Q: A lone tryptophan sits in a loop beside a hydrophobic patch on the target, subunit F of the archaeal/vacuolar-type H+-ATPase from Acidilobus. The binder is a helical minibinder of 92 residues.

The target sequence is: MSAKEVKVLVVGDEQSLPLFRMAGMSVLKASNQSEAEEAVKRGVEEGYGLIVVLKHIVSDEESLRRIVAGTGSVVFVLPTKWSKAEPINIERLLAEALGLG

The starting binder is: SDKLALNKVLKILAKIAGKIGAPKEGIELANILNKIPSKRLAVFLALAIAMFFVQEHGVKLSKEDKQELKRIAEKVGKPAQAKEIKKILDNN

How do they fit together?

A: Every structure and binding outcome here is computed from models of the complex, and none is measured. The binder's second helix lies against target Phe76. Its third covers target Phe20, Met25 and Leu78 and reaches the loop running from Pro79 to that tryptophan, Trp82. Each candidate is compared with the working design, meaning the best one so far.

Q: Does a candidate with Phe44Asn and Glu56Asp lose or gain affinity relative to the start?

A: It gains a great deal of predicted affinity and becomes the working design. Glu56 only grazes target Ser16, whereas the shorter Asp56 rests on target Thr80 and hydrogen-bonds to the Lys81 backbone. On the same third helix, Asn44 gives up most of the phenylalanine's contact with target Ala23. The new grip on the loop is a plausible cause, but the two mutations' effects cannot be separated here.

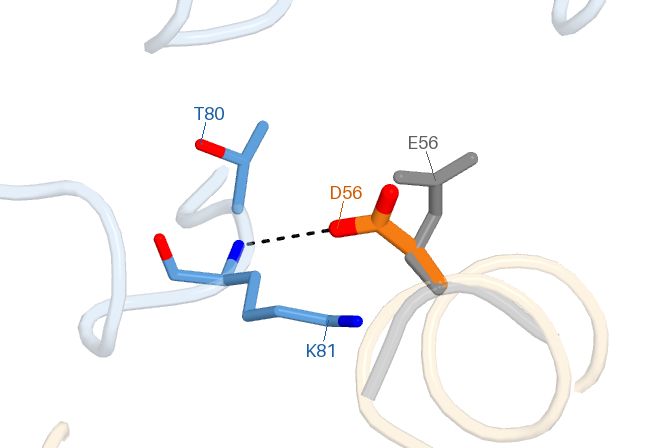
Glu56Asp beside target Thr80 and Lys81, with the old side chain gray, the new one orange and target residues blue. Each close-up shows one of several predicted models, with close polar atoms joined by dashes; the text counts only contacts that most of the models share.

Q: How would Ala22Ile with Leu29Pro change engagement with the target?

A: It weakens predicted engagement sharply, so neither is kept. Ile22, in a loop, adds target Ile88 to its Pro79 contact, but Pro29 loses the leucine's hold on target Phe76. The pose shifts, and binder Glu25, Glu28 and Ile32 lose contacts too. Proline lacks a backbone amide hydrogen and probably distorts the second helix.

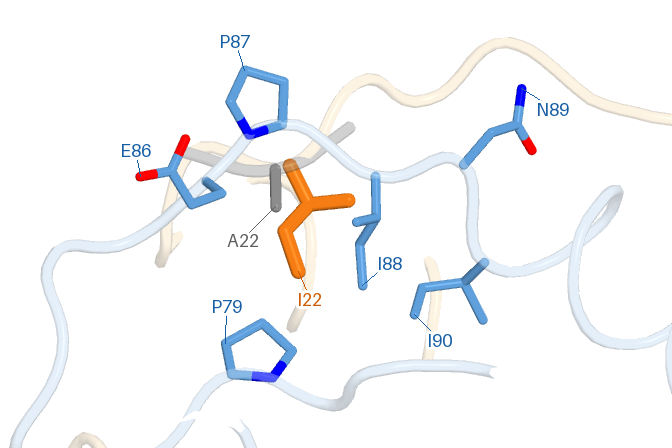
Ala22Ile with target Pro79 and the stretch from Glu86 to Ile90.

Q: Would Phe52Glu with Phe53Val make binding worse or better?

A: Worse, by prediction, and the working design stands. In the third helix, Phe52 lies among target Ser16, Phe20, Leu54, Leu78 and Thr80. Glutamate retains only Ser16, with a hydrogen bond, and Phe20. Val53 hardly reaches target Leu78 and Pro79, which Phe53 covers. Removing both rings may strip away too much hydrophobic contact.

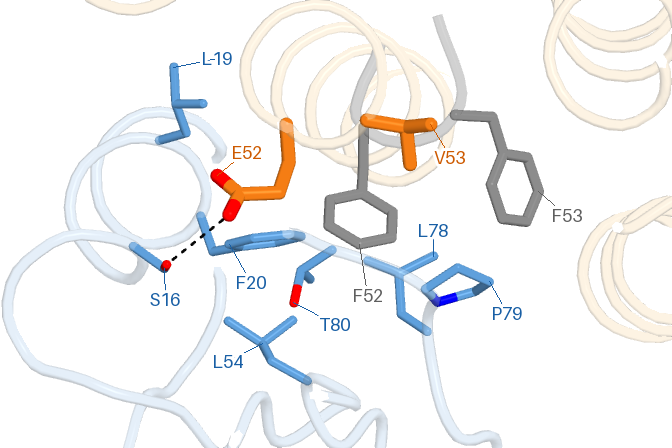
Phe52Glu and Phe53Val among target Ser16, Phe20, Leu54, Leu78 and Pro79.

Q: Is affinity lost or gained with Ala17Phe and Lys78Leu?

A: The models show a gain, and both join the working design. Ala17, in the first helix, has no stable contact, while Phe17 meets target Pro79, and aromatic rings pair well with proline. The binder's loop residue Leu78 keeps the lysine's contact with target Ala23 but drops Gly24. Binder Glu25 also picks up target Phe76. Either mutation could be responsible.

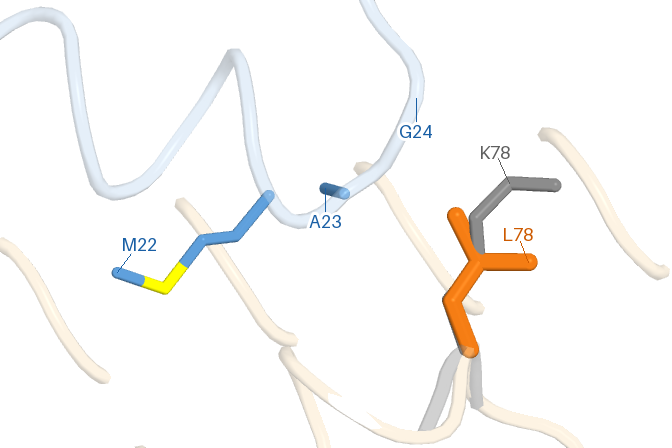
Lys78Leu near target Met22, Ala23 and Gly24.

Q: What do Ile20Trp and Asn44Val do to engagement?

A: They leave modelled engagement about unchanged and are not carried forward. Trp20, in the first helix, trades the isoleucine's links to target Trp82 and Ser83 for contact with Thr80 and a hydrogen bond to the Pro79 backbone. Val44 settles against target Ala23 and Met25, but binder Leu45 and Ile49 leave target Phe20. Gains and losses may cancel.

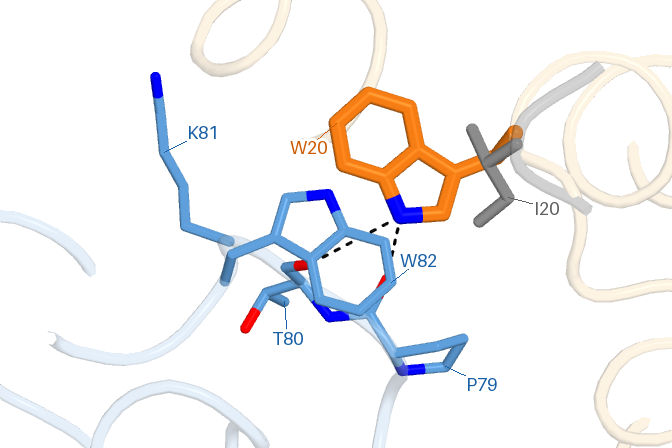
Ile20Trp beside the target loop from Pro79 to Trp82.

Q: Would Leu10Ile make this a worse binder or a better one?

A: Neither, in the prediction, so Leu10 stays. Both side chains merely brush target Ala97 from the first helix, and so mild a swap at the fringe would be expected to matter little.

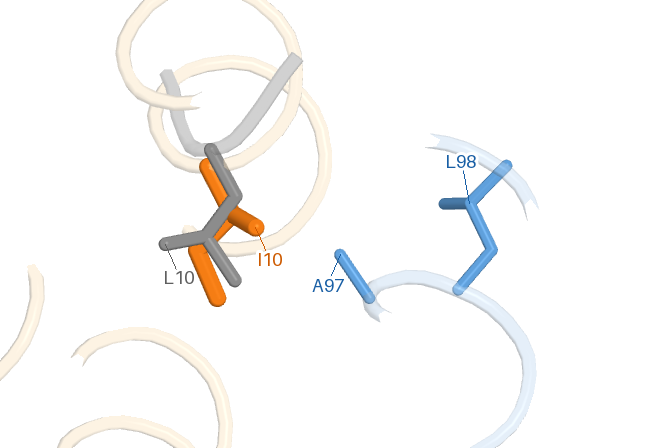
Leu10Ile near target Ala97 and Leu98.

Q: Does the candidate with Lys19Val and Leu29Ile lose or gain affinity?

A: No real gain or loss is predicted, and it is set aside. Val19 loses the lysine's faint contact with target Trp82. Ile29 stays against target Phe76 as leucine does, which suggests that this position accepts another aliphatic side chain if the helix is preserved.

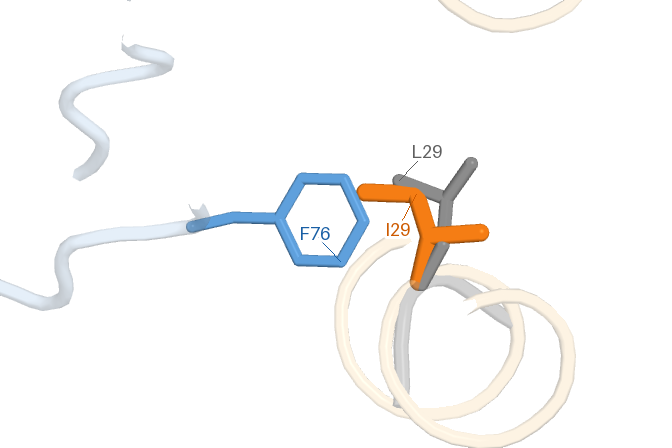
Leu29Ile against target Phe76.

Q: How does Phe53Leu alone change engagement?

A: It strengthens predicted engagement and enters the working design. Leu53 keeps the ring's contact with target Leu78 and releases Pro79. Binder Phe52 gains target Leu19, and binder Asp56 recovers its contact with target Thr80 and its bond to the Lys81 backbone, both missing in the previous working design. Leucine may let the third helix seat better while still reaching the target strand, which valine scarcely does.

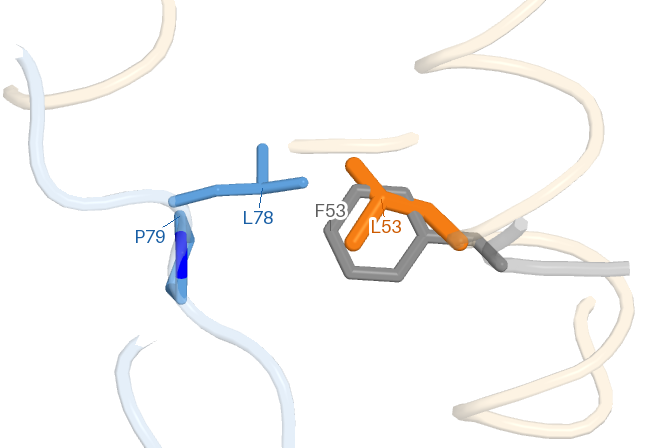
Phe53Leu beside target Leu78 and Pro79.

Q: Would binding be worse or better with Glu28Tyr and Leu45Phe?

A: Worse, as modelled, so both are dropped. Tyr28 stays on target Phe76 but cannot form the glutamate's salt bridge with target Arg65. In the third helix, Phe45 adds target Val10, Phe20, Leu50 and Val52 to the leucine's Val8 and Met25. More contact need not mean a better fit: binder Glu25 and Ile32 lose contacts, so the ring may be crowding the second helix.

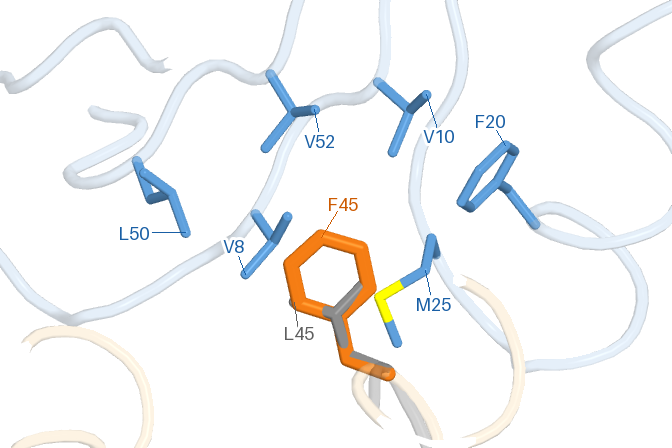
Leu45Phe among target Val8, Val10, Phe20, Met25, Leu50 and Val52.

Q: Do Glu28Asp and Glu84Pro cost affinity or add it?

A: Predicted affinity is about level, and the working design holds. The shorter Asp28 loses the salt bridge to target Arg65 and most of the Phe76 contact. Pro84, in the fifth helix, meets target Met22 just as glutamate does. The salt bridge appears dispensable.

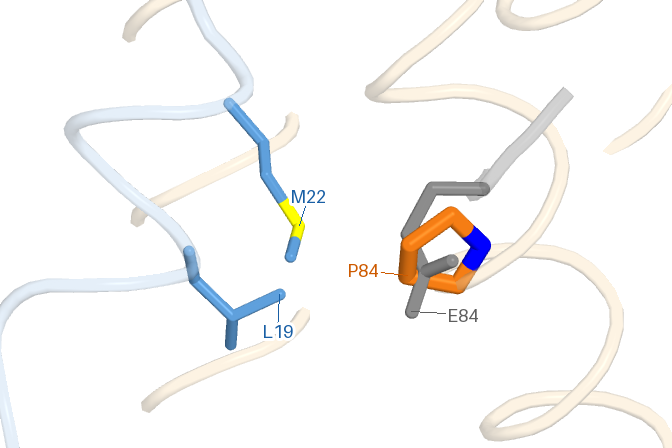
Glu84Pro near target Leu19 and Met22.

Q: How would Lys39Arg with Leu78Met affect engagement?

A: Computed engagement stays much the same, and neither is adopted. Position 39 makes no lasting contact with either side chain. Met78 adds target Met22 to the leucine's Ala23 contact, while binder Glu28 loses its bridge to target Arg65, again with no evident net cost.

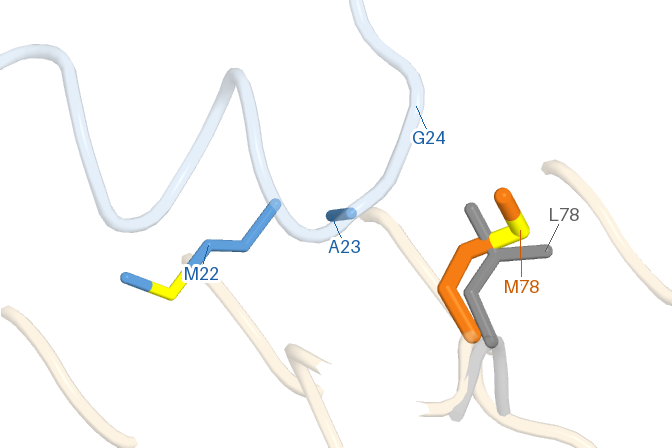
Leu78Met beside target Met22, Ala23 and Gly24.

Q: Is the binder worse or better with Glu25Arg?

A: It is predicted to be worse, so Glu25 remains. From the second helix, glutamate lies against target Phe76 and Pro79. Arginine keeps Pro79 and forms a salt bridge with target Glu61, but it leaves Phe76 and brings positive charge close to target Lys55 and Arg65. Repulsion and lost packing probably outweigh the new pairing.

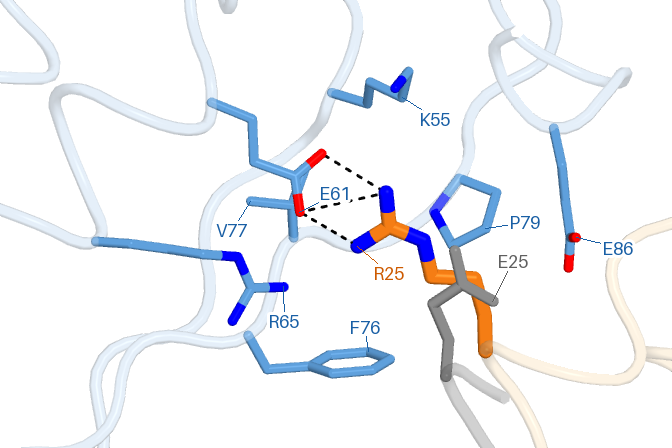
Glu25Arg with target Lys55, Glu61, Arg65, Phe76 and Pro79.

Q: Does affinity fall or rise with Phe52Asn and Ile88Leu?

A: It does neither appreciably in the models, and the pair is left out. Asn52 keeps only target Phe20 from the ring's broad set of neighbors, and Leu88, in the fifth helix, preserves contact with target Leu19. Binder Asp56 gains hydrogen bonds to target Trp82, which may compensate. The ring at 52 seems less essential than its contacts suggest.

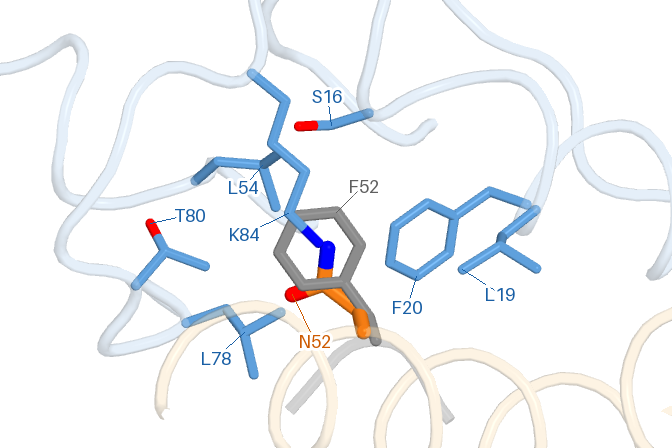
Phe52Asn among target Ser16, Leu19, Phe20, Leu54 and Thr80.

Q: What happens to engagement with Asp56Glu and Gly58Lys?

A: It is predicted to weaken, and the working design is unchanged. Glu56 loses the aspartate's contacts with target Thr80 and Lys81, including the backbone hydrogen bond. Loop position 58 has no settled contact either way. This fits a preference for the shorter acid, although replacing a loop glycine could carry its own cost.

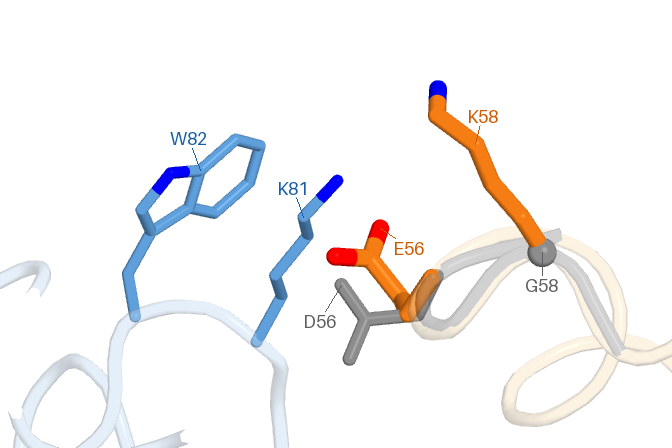
Asp56Glu and Gly58Lys near target Lys81 and Trp82.

Q: Would Phe17Tyr with His57Thr make for worse binding or better?

A: Far worse, according to the prediction, and both are discarded. Tyr17 keeps target Pro79 but loses Phe76. Thr57, at the end of the third helix, touches target Trp82 in place of the histidine's contact with Lys81 and hydrogen bond to the Pro79 backbone. Binder Glu25 and Leu53 also come off target Phe76 and Leu78, respectively. The packing along that strand seems to loosen, though neither mutation can be singled out.

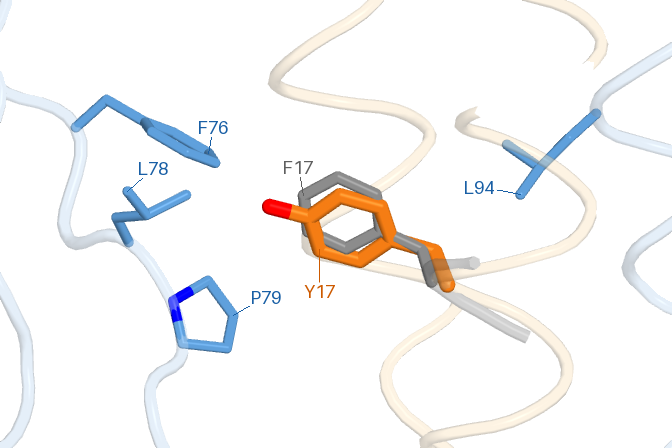
Phe17Tyr with target Phe76, Leu78, Pro79 and Leu94.

Q: Does a candidate carrying Asn44Glu and Phe52Arg lose or gain affinity?

A: Its expected affinity is about the same, so it is not taken up. Glu44, like asparagine, only skims target Ala23 and Met25. Arg52 gives up target Leu19 and Leu54, keeps Phe20 and Thr80, and hydrogen-bonds to Ser16 and the Lys81 backbone. Its long chain and polar tip may together stand in for the ring.

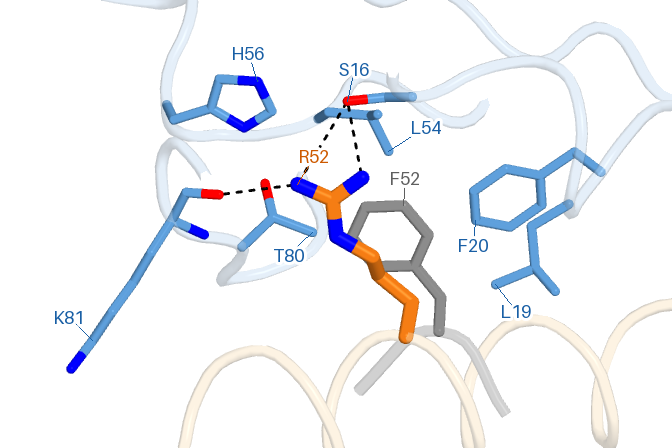
Phe52Arg among target Ser16, Leu19, Phe20, Thr80 and Lys81.

Q: How do Leu4Lys and His57Phe alter engagement?

A: They make little predicted difference and are not retained. Position 4 stays clear of steady contact. Phe57 lies along target Pro79, Thr80 and Lys81, perhaps making up in packing for the histidine's lost hydrogen bond.

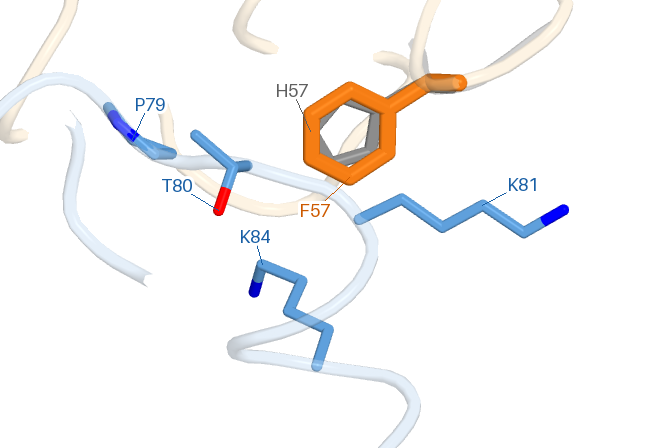
His57Phe beside target Pro79, Thr80, Lys81 and Lys84.

Q: Would Leu78Gln leave the binder worse or better?

A: Neither, by computation, and the leucine stays. Glutamine meets target Ala23 just as leucine does, so this loop position seems not to require a hydrophobic side chain. The bridge from binder Glu28 to target Arg65 again lapses without a clear penalty.

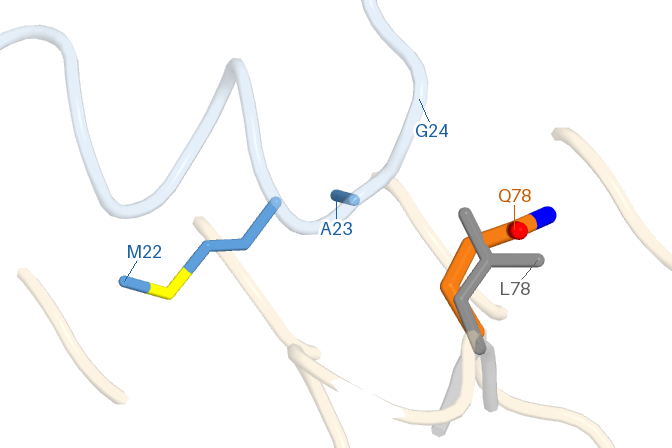
Leu78Gln near target Met22, Ala23 and Gly24.

Q: Does Leu41Ala lose or gain affinity?

A: Predicted affinity hardly moves, and Leu41 is kept. Alanine gives up most of this third-helix residue's contact with target Met25, while binder Asn44 gains target Ala23. The leucine's contribution appears small or easily replaced.

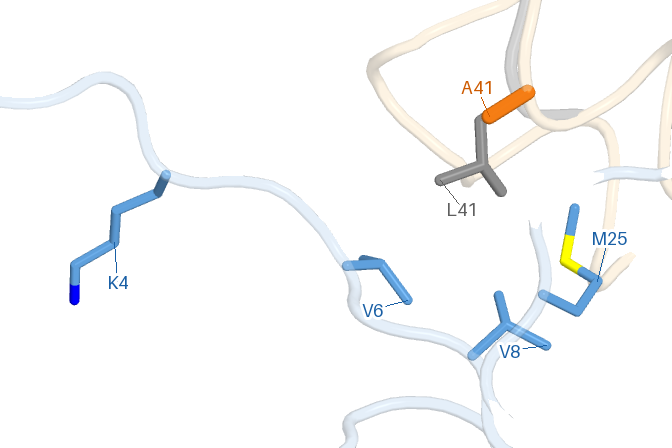
Leu41Ala with target Lys4, Val6, Val8 and Met25.

Q: Which design comes out best overall?

A: The one carrying Ala17Phe, Phe44Asn, Phe53Leu, Glu56Asp and Lys78Leu. It is predicted to bind far better than the start, and its interface is modelled with confidence.

Its sequence is: SDKLALNKVLKILAKIFGKIGAPKEGIELANILNKIPSKRLAVNLALAIAMFLVQDHGVKLSKEDKQELKRIAEKVGLPAQAKEIKKILDNN

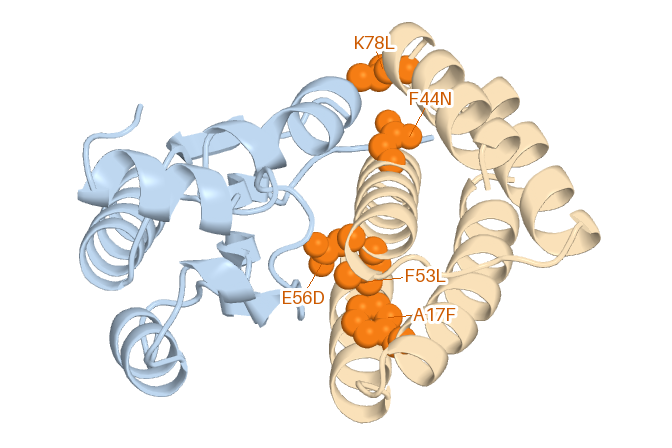
The final complex, with the target pale blue, the binder pale orange and side chains that differ from the start as orange spheres.

Q: What does this target want from a binder?

A: The predictions favor well-fitted hydrophobic cover. Binder Phe17, Leu29 and Ile32 gather around target Phe76, binder Ile49 and Leu53 cover target Leu78, and binder Leu45 and Ala48 face target Val8, Met25 and Phe20. Leucine is preferred to phenylalanine at 53. Beside the target's tryptophan loop, the models favor a short aspartate at binder position 56 that bonds to the backbone, and they accept histidine or phenylalanine at 57.

Binder positions 41, 44, 52 and 78 tolerate varied side chains, and the salt bridge from 28 looks optional. The predictions argue against arginine at 25, close to the target's positive charges. They also caution against proline at 29, a bulky ring at 45, shrinking 52 and 53 together, and tyrosine at 17 with threonine at 57, though each of those warnings rests on paired mutations.